# Substitutions in a nanobody against a Burkholderiaceae muramidase

The target is a muramidase (phage lysozyme) from Burkholderiaceae.

Target sequence: MPVITAQQAGGPNRTAFLDMIAWSEGTSRIPESDDGYRVLVSATPGKPLTFSSYATHPDILNSAFNSTAAGRYQLLYRYWLAYRQQLKLPDFSPFSQDRIALQQIREKGALPFIDVGNFTKAVQLCSGIWASLPGNDYGQHVNTIAALQTAYVNAGGAILRGATNLA

Starting nanobody, with residues numbered sequentially along each chain: EVQLVESGGGLVQPGGSLRLSCAASDYLSNFYPFGWYRQAPGKGREFVAAISSGGITVYADSVKGRFTISRDNSKNTVYLQMNSLRAEDTAVYYCAAVYRLDTSRNYWGQGTQVTVSS

This is the structural model for those sequences.
Amino acid sequence: MPVITAQQAGGPNRTAFLDMIAWSEGTSRIPESDDGYRVLVSATPGKPLTFSSYATHPDILNSAFNSTAAGRYQLLYRYWLAYRQQLKLPDFSPFSQDRIALQQIREKGALPFIDVGNFTKAVQLCSGIWASLPGNDYGQHVNTIAALQTAYVNAGGAILRGATNLA
Amino acid sequence: EVQLVESGGGLVQPGGSLRLSCAASDYLSNFYPFGWYRQAPGKGREFVAAISSGGITVYADSVKGRFTISRDNSKNTVYLQMNSLRAEDTAVYYCAAVYRLDTSRNYWGQGTQVTVSS
């Protein structure tokens, strides 16, 4: 469950969508990671890799993956530099991580679709942000829309099935 | 038992207006979101409009500017105001919602017929 409340995020579907992303990126399944907020890229349940301080994004390059991704939603360091300034964030705390992820979702225009239960459209719009979402060309593991729907609903998210097909 | 009941359908001339109602069996605060869908003969069910618990609305392109979805918490009712009706709006209109205590399923009404004909 994200640290940001449904009221602070702007609705319960938004917090459920964050949980779905954490599930899709695998971070919420990493033991002793503070529900994924301390996860470093390439961590698995059997090989948990974490950072220890929320004072800032850790900026640890994993050379095998050529990635600095960190936290519950796997943010790259270069994007942390931008969002820290834009959102005036004091740290890389769980709350700050939630705010960044919501801002990334807002920038893709997905928040209204999340709010009204058009889950498939919301995932489509966000597929360029997170490699594990279907609809991107990154060539990495992607989850099926059915698996993502299950994770989202299990987190308390609402879907109105029968929504229009993707454009 | 969670129930949604549509009303307000009927026969109307092109250019006319109708207001559909969706009465919920519990407080509207226990549902999120609400949506209107329609199904014309021989076609699949298509999205018309939706409203979140926070009042955010989304419309299909084909109805934007002509239809307005709204909610009245005191009456436990969601409305679809349909203006400037056209023959292609002829369909059975369904209300749908997600119930807060069972987000694994959608609840649907029985449907109400809207016929736009000269």
């Amino acid at each position: 469950m994200p640290v940001i409340t449904a009221q602070q995020a702007g609705g319960p579907n938004r917090t459920a969508f964050l949980d779905m992303i954490a599930w899709s990126e695998g971070t919420s399944r990493i033991p002793e990671s503070d529900d994924g907020y301390r996860v470093l890229v390439s961590a698995t349940p059997g090989k948990p890799l974490t950072f220890s301080s929320y004072a800032t994004h850790p900026d640890i390059l994993n050379s095998a993956f050529n990635s600095t991704a960190a936290g519950r939603y796997q943010l790259l360091y270069r994007y942390w530099l931008a969002y820290r300034q834009q959102l005036k964030l004091p740290d890389f705390s769980p709350f700050s991580q939630d705010r960044i992820a919501l801002q990334q979702i807002r920038e893709k225009g997905a928040l209204p679709f999340i709010d009204v239960g058009n889950f498939t459209k919301a995932v489509q719009l966000c597929s360029g942000i997170w490699a594990s979402l279907p609809g991107n060309d990154y060539g990495q593991h992607v989850n099926t829309i059915a698996a993502l729907q299950t994770a989202y609903v299990n987190a308390g998210g609402a879907i109105l099935r029968g929504a229009t097909n993707l454009a | 038992e969670v129930q949604l009941v549509e009303s307000g359908g009927g026969l109307v001339q092109p250019g006319g207006s109708l207001r559909l109602s969706c009465a919920a069996s519990d407080y509207l605060s226990n549902f999120y979101p609400f949506g209107w869908y329609r199904q014309a003969p021989g076609k699949g069910r298509e999205f018309v409009a939706a409203i979140s618990s926070g009042g955010i609305t989304v419309y299909a392109d084909s109805v934007k500017g002509r239809f307005t979805i709204s909610r009245d918490n005191s009456k436990n009712t969601v409305y679809l105001q349909m203006n400037s009706l056209r023959a292609e709006d002829t369909a059975v209109y369904y209300c749908a919602a997600v119930y807060r205590l069972d987000t694994s399923r959608n609840y649907w009404g029985q449907g109400t017929q809207v016929t736009v004909s000269s």

All structures and binding effects described here come from computational prediction, not laboratory measurement.

## 1. p.Tyr32Leu and p.Pro33Phe

In the nanobody's CDR1, Tyr32 rests against target Pro12, Asn13 and Ala158, and Pro33 against target Val116 and Leu160. The mutant is predicted to bind more tightly and becomes the parent sequence.

Leu32 keeps only Pro12, while Phe33 adds target Gly117 to the proline's partners. Elsewhere, nanobody Arg45 and Thr103 gain hydrogen bonds to target Thr164 and Gly156, respectively. The phenyl ring plausibly covers this nonpolar patch better, though the gain belongs to both substitutions together.

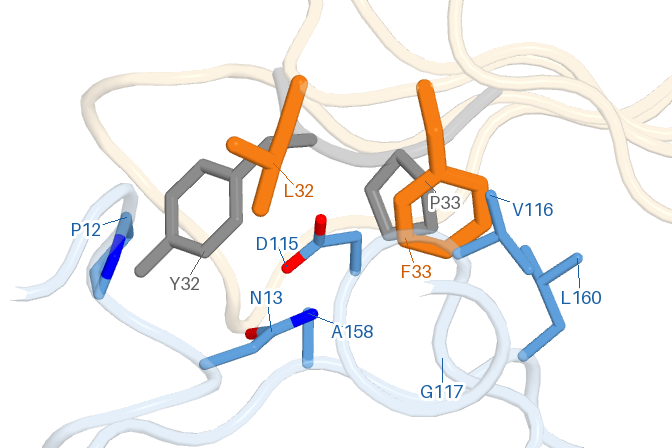
Substitutions p.Tyr32Leu and p.Pro33Phe near target Pro12, Val116 and Leu160, with old side chains gray, new ones orange and target residues blue. Dashes in these pictures mark polar contacts in a single prediction; only those that persist from model to model count as bonds in the text.

## 2. p.Leu32Thr and p.Ala50Leu

Nanobody Leu32 touches target Pro12, and Ala50 in CDR2 touches target Val116. Predicted binding is much weaker, and no reliable arrangement of the complex emerges. Leucine may crowd the space beside Val116, or threonine may offer Pro12 too little nonpolar surface.

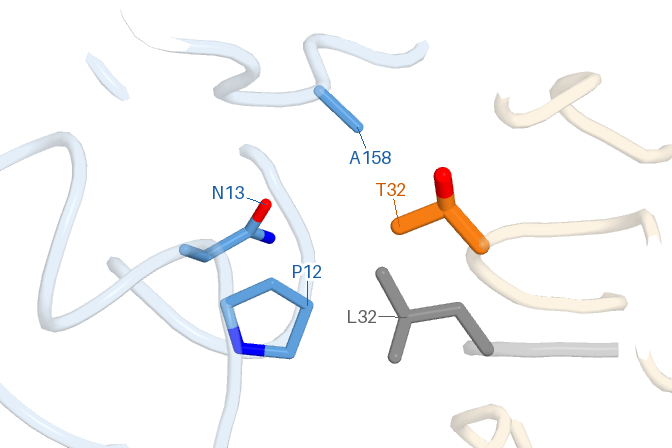
Substitution p.Leu32Thr with target Pro12, Asn13 and Ala158.

## 3. p.Ser104Gly and p.Asn106Asp

In CDR3, the backbone of Ser104 hydrogen-bonds to target Arg161. Nanobody Asn106 lies against target Leu160 and bonds to the backbone of Ile159 and Arg161. Predicted affinity is lower.

Gly104 only grazes Arg161. Asp106 bonds to the target backbone at Arg161 and Gly162 but gives up Ile159, and the bonds from nanobody Arg45 and Thr103 disappear. Aspartate lacks asparagine's side-chain hydrogen-bond donor, which may change how this target loop is held.

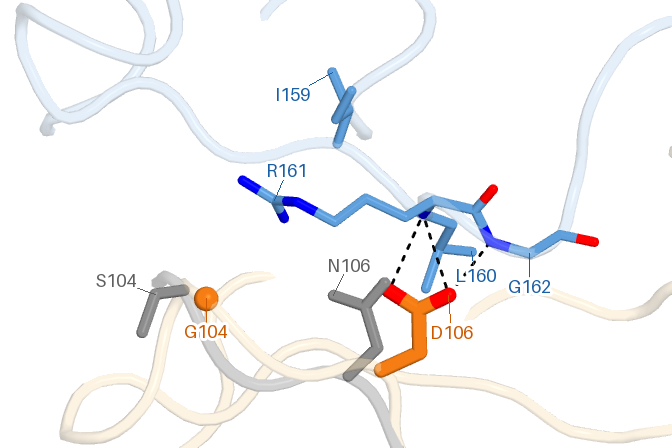
Substitutions p.Ser104Gly and p.Asn106Asp beside target Ile159 to Gly162.

## 4. p.Phe33Trp and p.Asn106Tyr

Nanobody Phe33 covers target Val116, Gly117 and Leu160, while Asn106 holds the target loop's backbone. This mutant is predicted to bind far more weakly, with no dependable binding orientation. Both replacements are larger and flank Leu160, so crowding is a reasonable guess.

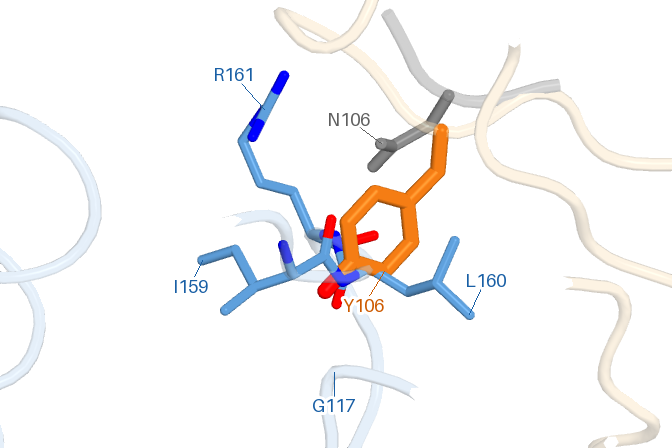
Substitution p.Asn106Tyr, overlaid on the parent's pose, near target Ile159, Leu160 and Arg161.

## 5. p.Ser52Arg and p.Ser104Phe

Ser52 in CDR2 lightly brushes target Asp115 and Val116, and nanobody Ser104 bonds to target Arg161 through its backbone. The pair is predicted to be very harmful, and the complex cannot be placed with confidence. Arginine could in principle pair with Asp115, but either bulky side chain may need more room than a serine site provides.

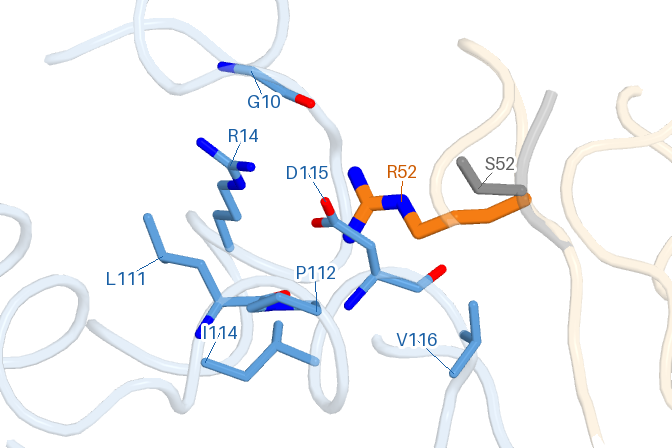
Substitution p.Ser52Arg, overlaid on the parent's pose, near target Pro112, Asp115 and Val116.

## 6. p.Ser52Met and p.Asn106Tyr

Nanobody Ser52 sits at the edge of target Asp115 and Val116, and Asn106 bonds to target Ile159 and Arg161. Predicted affinity is much lower, leaving the binding geometry unresolved. Tyr106 now fails alongside a different partner, which casts suspicion on it without clearing Met52.

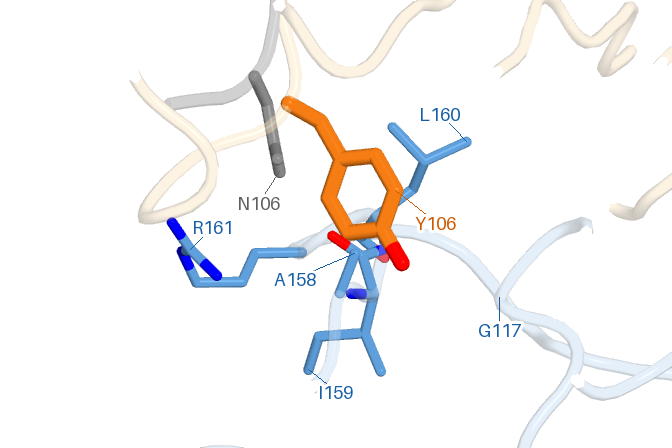
Substitution p.Asn106Tyr, overlaid on the parent's pose, beside target Ala158 to Arg161.

## 7. p.Thr103Arg and p.Asn106Leu

Thr103 in CDR3 contacts target Ala158 and bonds to the backbone of Gly156, while nanobody Asn106 grips the same loop further along. Predicted binding is far weaker, and no trustworthy pose is found. Leucine's side chain cannot hydrogen-bond, and arginine may be too long to take threonine's place.

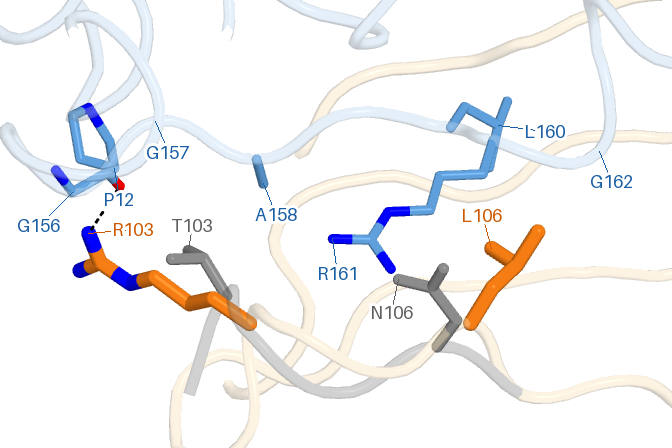
Substitutions p.Thr103Arg and p.Asn106Leu near target Gly156, Ala158, Leu160 and Arg161.

## 8. p.Ser52Met and p.Asn106Leu

Nanobody Ser52 makes only glancing contact with target Asp115 and Val116, whereas Asn106 both touches Leu160 and bonds to the backbone around it. The mutant is predicted to bind much more weakly, and its placement is uncertain. Leucine is close to asparagine in size, so lost polarity may matter at 106, although Met52 could also be responsible.

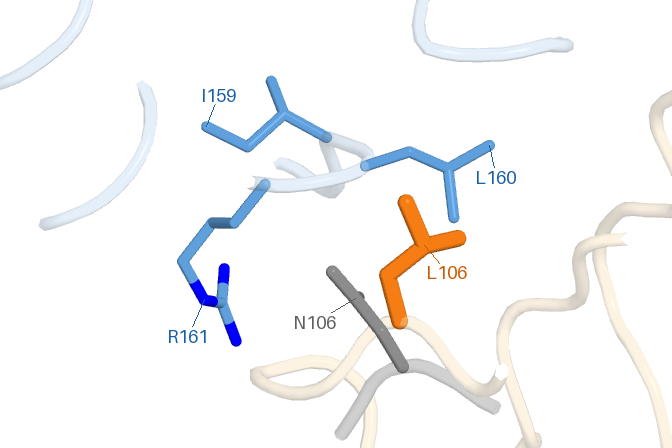
Substitution p.Asn106Leu, overlaid on the parent's pose, with target Ile159, Leu160 and Arg161.

## 9. p.Thr103Pro and p.Asn106Asp

Nanobody Thr103 bonds to target Gly156, and Asn106 to target Ile159 and Arg161. Together the substitutions are predicted to be harmful.

Pro103 makes a backbone hydrogen bond to Arg161 instead. Asp106 again trades Ile159 for Gly162, and nanobody Arg45 lets go of target Thr164. The new bonds apparently do not repay those lost.

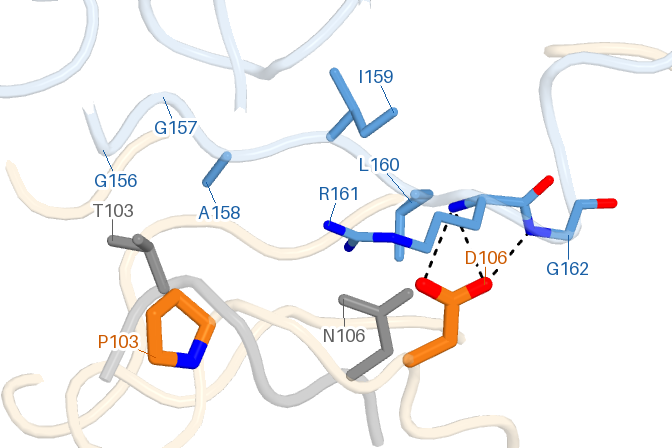
Substitutions p.Thr103Pro and p.Asn106Asp along target Gly156 to Gly162.

## 10. p.Ser52Asp and p.Asn106Glu

Nanobody Ser52 lies just within reach of target Asp115, and Asn106 bonds on either side of target Leu160. Predicted affinity is far lower.

Asp52 brings a negative charge close to Asp115, and nanobody Ile56 loses target Pro112. Glu106 keeps Leu160 and the Arg161 bond, but not Ile159. Repulsion between the aspartates probably contributes, though the glutamate may add its own cost.

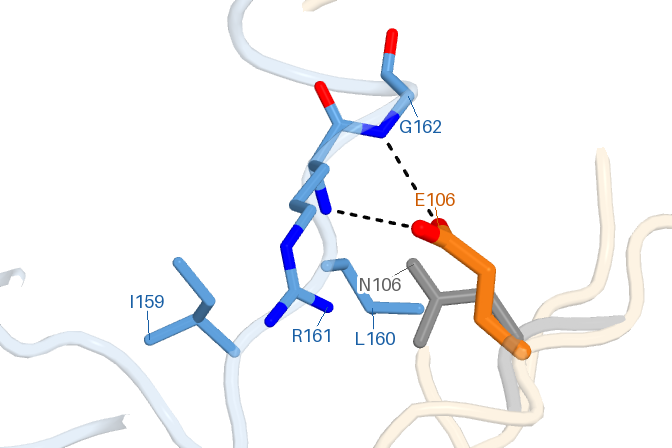
Substitution p.Asn106Glu beside target Ile159 to Gly162.

## 11. p.Leu32Ile and p.Ile51Met

Nanobody Leu32 rests on target Pro12, while Ile51 in CDR2 hardly reaches target Val116. Predicted binding is much weaker.

Ile32 leaves Pro12 and only skims target Ala158, and Met51 remains marginal. Framework residues Tyr37 and Arg45 lose target Ala163 and Thr164, respectively. Isoleucine branches closer to the backbone than leucine and may fit CDR1 poorly, but the contacts do not fully explain so large a drop.

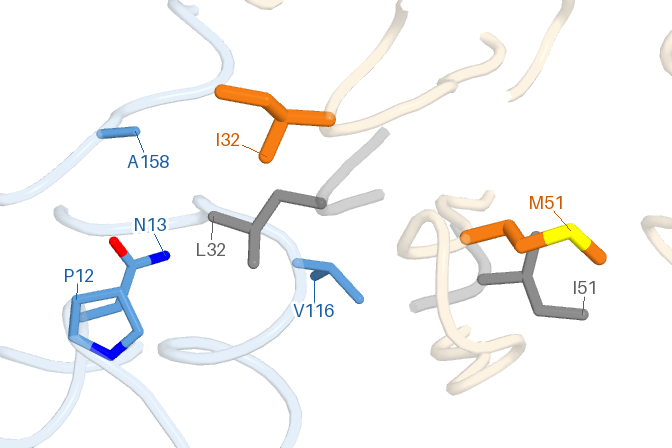
Substitutions p.Leu32Ile and p.Ile51Met with target Pro12, Val116 and Ala158.

## 12. p.Phe33Trp and p.Ser52Asn

Nanobody Phe33 spans target Val116, Gly117 and Leu160, with Ser52 just beside Val116. The combination is predicted to be severely harmful and yields no convincing complex. Tryptophan may overfill the phenylalanine site, and even asparagine may be too large at 52.

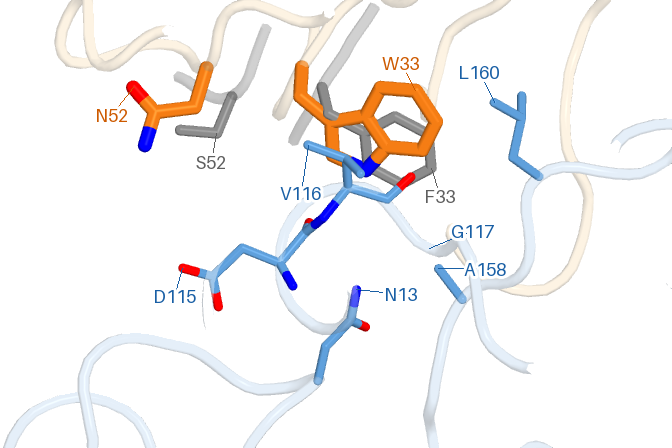
Substitutions p.Phe33Trp and p.Ser52Asn near target Asp115, Val116 and Leu160.

## 13. p.Leu32Tyr and p.Asn106Asp

Nanobody Leu32, which touches target Pro12, reverts to tyrosine, while Asn106, bonded to target Ile159 and Arg161, becomes acidic. This mutant is predicted to bind more weakly.

Tyr32 keeps Pro12 and regains Ala158. Asp106 shifts from Ile159 to Gly162, and nanobody Arg45 and Thr103 lose their bonds. The same decline with different partners points to Asp106, although it is never tested alone.

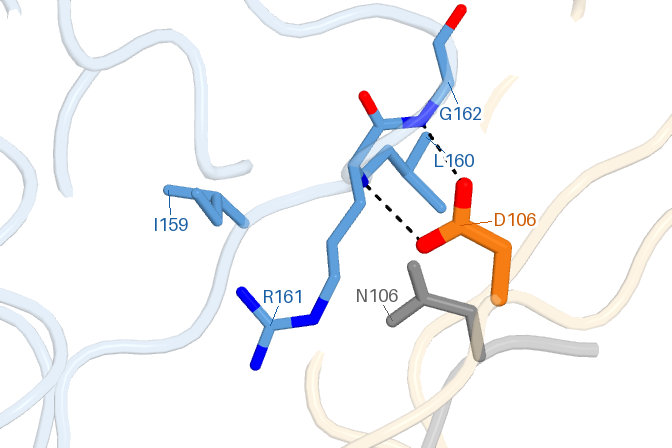
Substitution p.Asn106Asp with target Ile159 to Gly162.

## 14. p.Ile56Val and p.Val58Leu

In CDR2, Ile56 touches target Pro112, and Val58 sits against the helical residues Pro112, Phe113 and Val116. Predicted affinity is lower.

Val56 retains Pro112, but Leu58 loses it, and nanobody Trp108 parts from target Ala163. The longer leucine may prop the nanobody away from the helix, or the shorter valine may cover Pro112 less well.

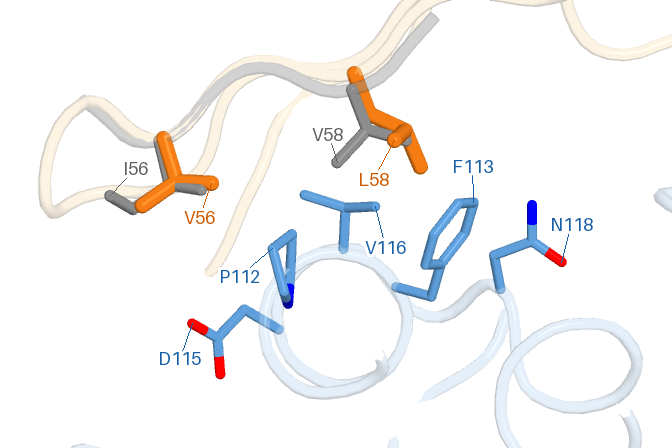
Substitutions p.Ile56Val and p.Val58Leu near target Pro112, Phe113 and Val116.

## 15. p.Leu32Ile and p.Ala50Ile

Nanobody Leu32 meets target Pro12, and Ala50 meets target Val116. The mutant is predicted to bind far more weakly, without a credible docking position. As in mutant 2, a residue branched near the backbone at 32 accompanies a larger one at 50, so either a poor CDR1 fit or crowding at Val116 could be the cause.

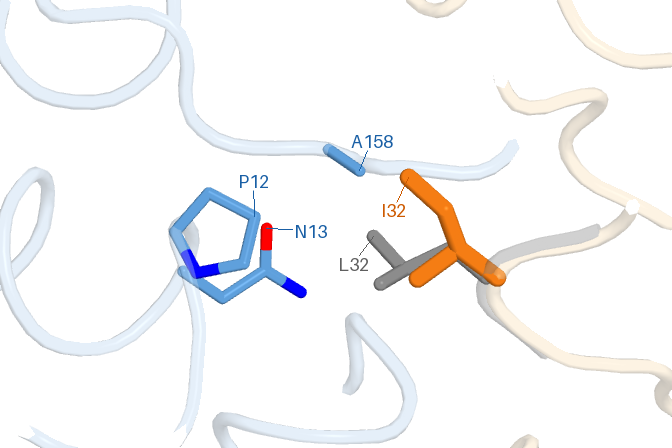
Substitution p.Leu32Ile, overlaid on the parent's pose, with target Pro12, Asn13 and Ala158.

## 16. p.Phe34Ile and p.Val58Ala

Phe34 in CDR1 has no persistent contact with the target, while nanobody Val58 touches target Pro112, Phe113 and Val116. Predicted binding is stronger, and this mutant becomes the parent sequence.

Ile34 likewise makes no lasting contact, and Ala58 keeps Pro112 and Phe113. Framework Phe47 now reaches target Phe113 and Val116, and framework Asp61 forms a salt bridge with target Lys121. The smaller alanine may let the framework settle closer, though Ile34 could act indirectly. Nanobody Thr103 and Asn106 lose their bonds to target Gly156 and Ile159, so neither bond appears essential.

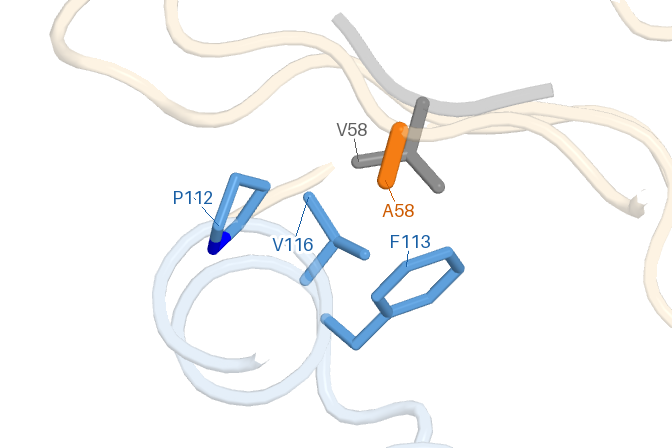
Substitution p.Val58Ala with target Pro112, Phe113 and Val116.

## What the target wants from a binder

Mutant 16 is the best design overall, carrying p.Tyr32Leu, p.Pro33Phe, p.Phe34Ile and p.Val58Ala. Its interface is confidently modelled, and it is predicted to bind much more tightly than the starting nanobody.

Final sequence: EVQLVESGGGLVQPGGSLRLSCAASDYLSNFLFIGWYRQAPGKGREFVAAISSGGITAYADSVKGRFTISRDNSKNTVYLQMNSLRAEDTAVYYCAAVYRLDTSRNYWGQGTQVTVSS

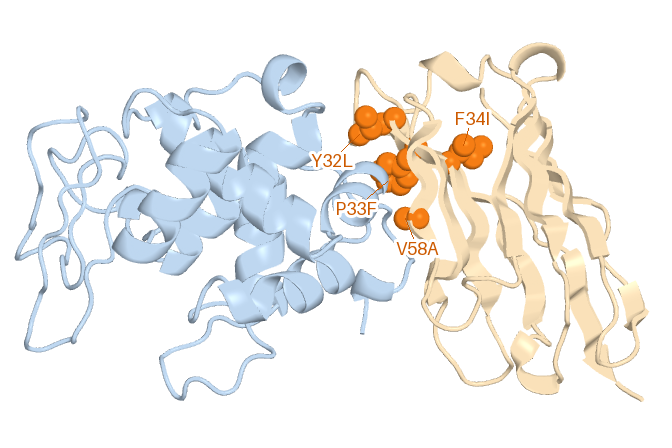
The final complex, with the target pale blue, the nanobody pale orange and side chains that differ from the start as orange spheres.

The predictions favor nonpolar coverage of two target surfaces. The helical patch of Pro112, Phe113 and Val116 takes nanobody Phe47 and Ile56, with small alanines at 50 and 58. In the target loop, Leu160 is surrounded by nanobody Tyr37, Ala96, Val98, Asn106 and Trp108. Nanobody Phe33 bridges these surfaces, while Leu32 covers target Pro12. Polar support comes from nanobody Trp108 and Arg45, which bond to the target backbone at Arg161 and Thr164, and from Asp61 paired with target Lys121.

Because substitutions come in pairs, the preferences at single nanobody positions are inferences. The predictions favor keeping a small serine at 52 and a compact, neutral, polar asparagine at 106. They disfavor negative charge beside target Asp115, larger side chains at 50 or 52, tryptophan at 33, threonine or isoleucine at 32, and acidic, aliphatic or aromatic replacements at 106.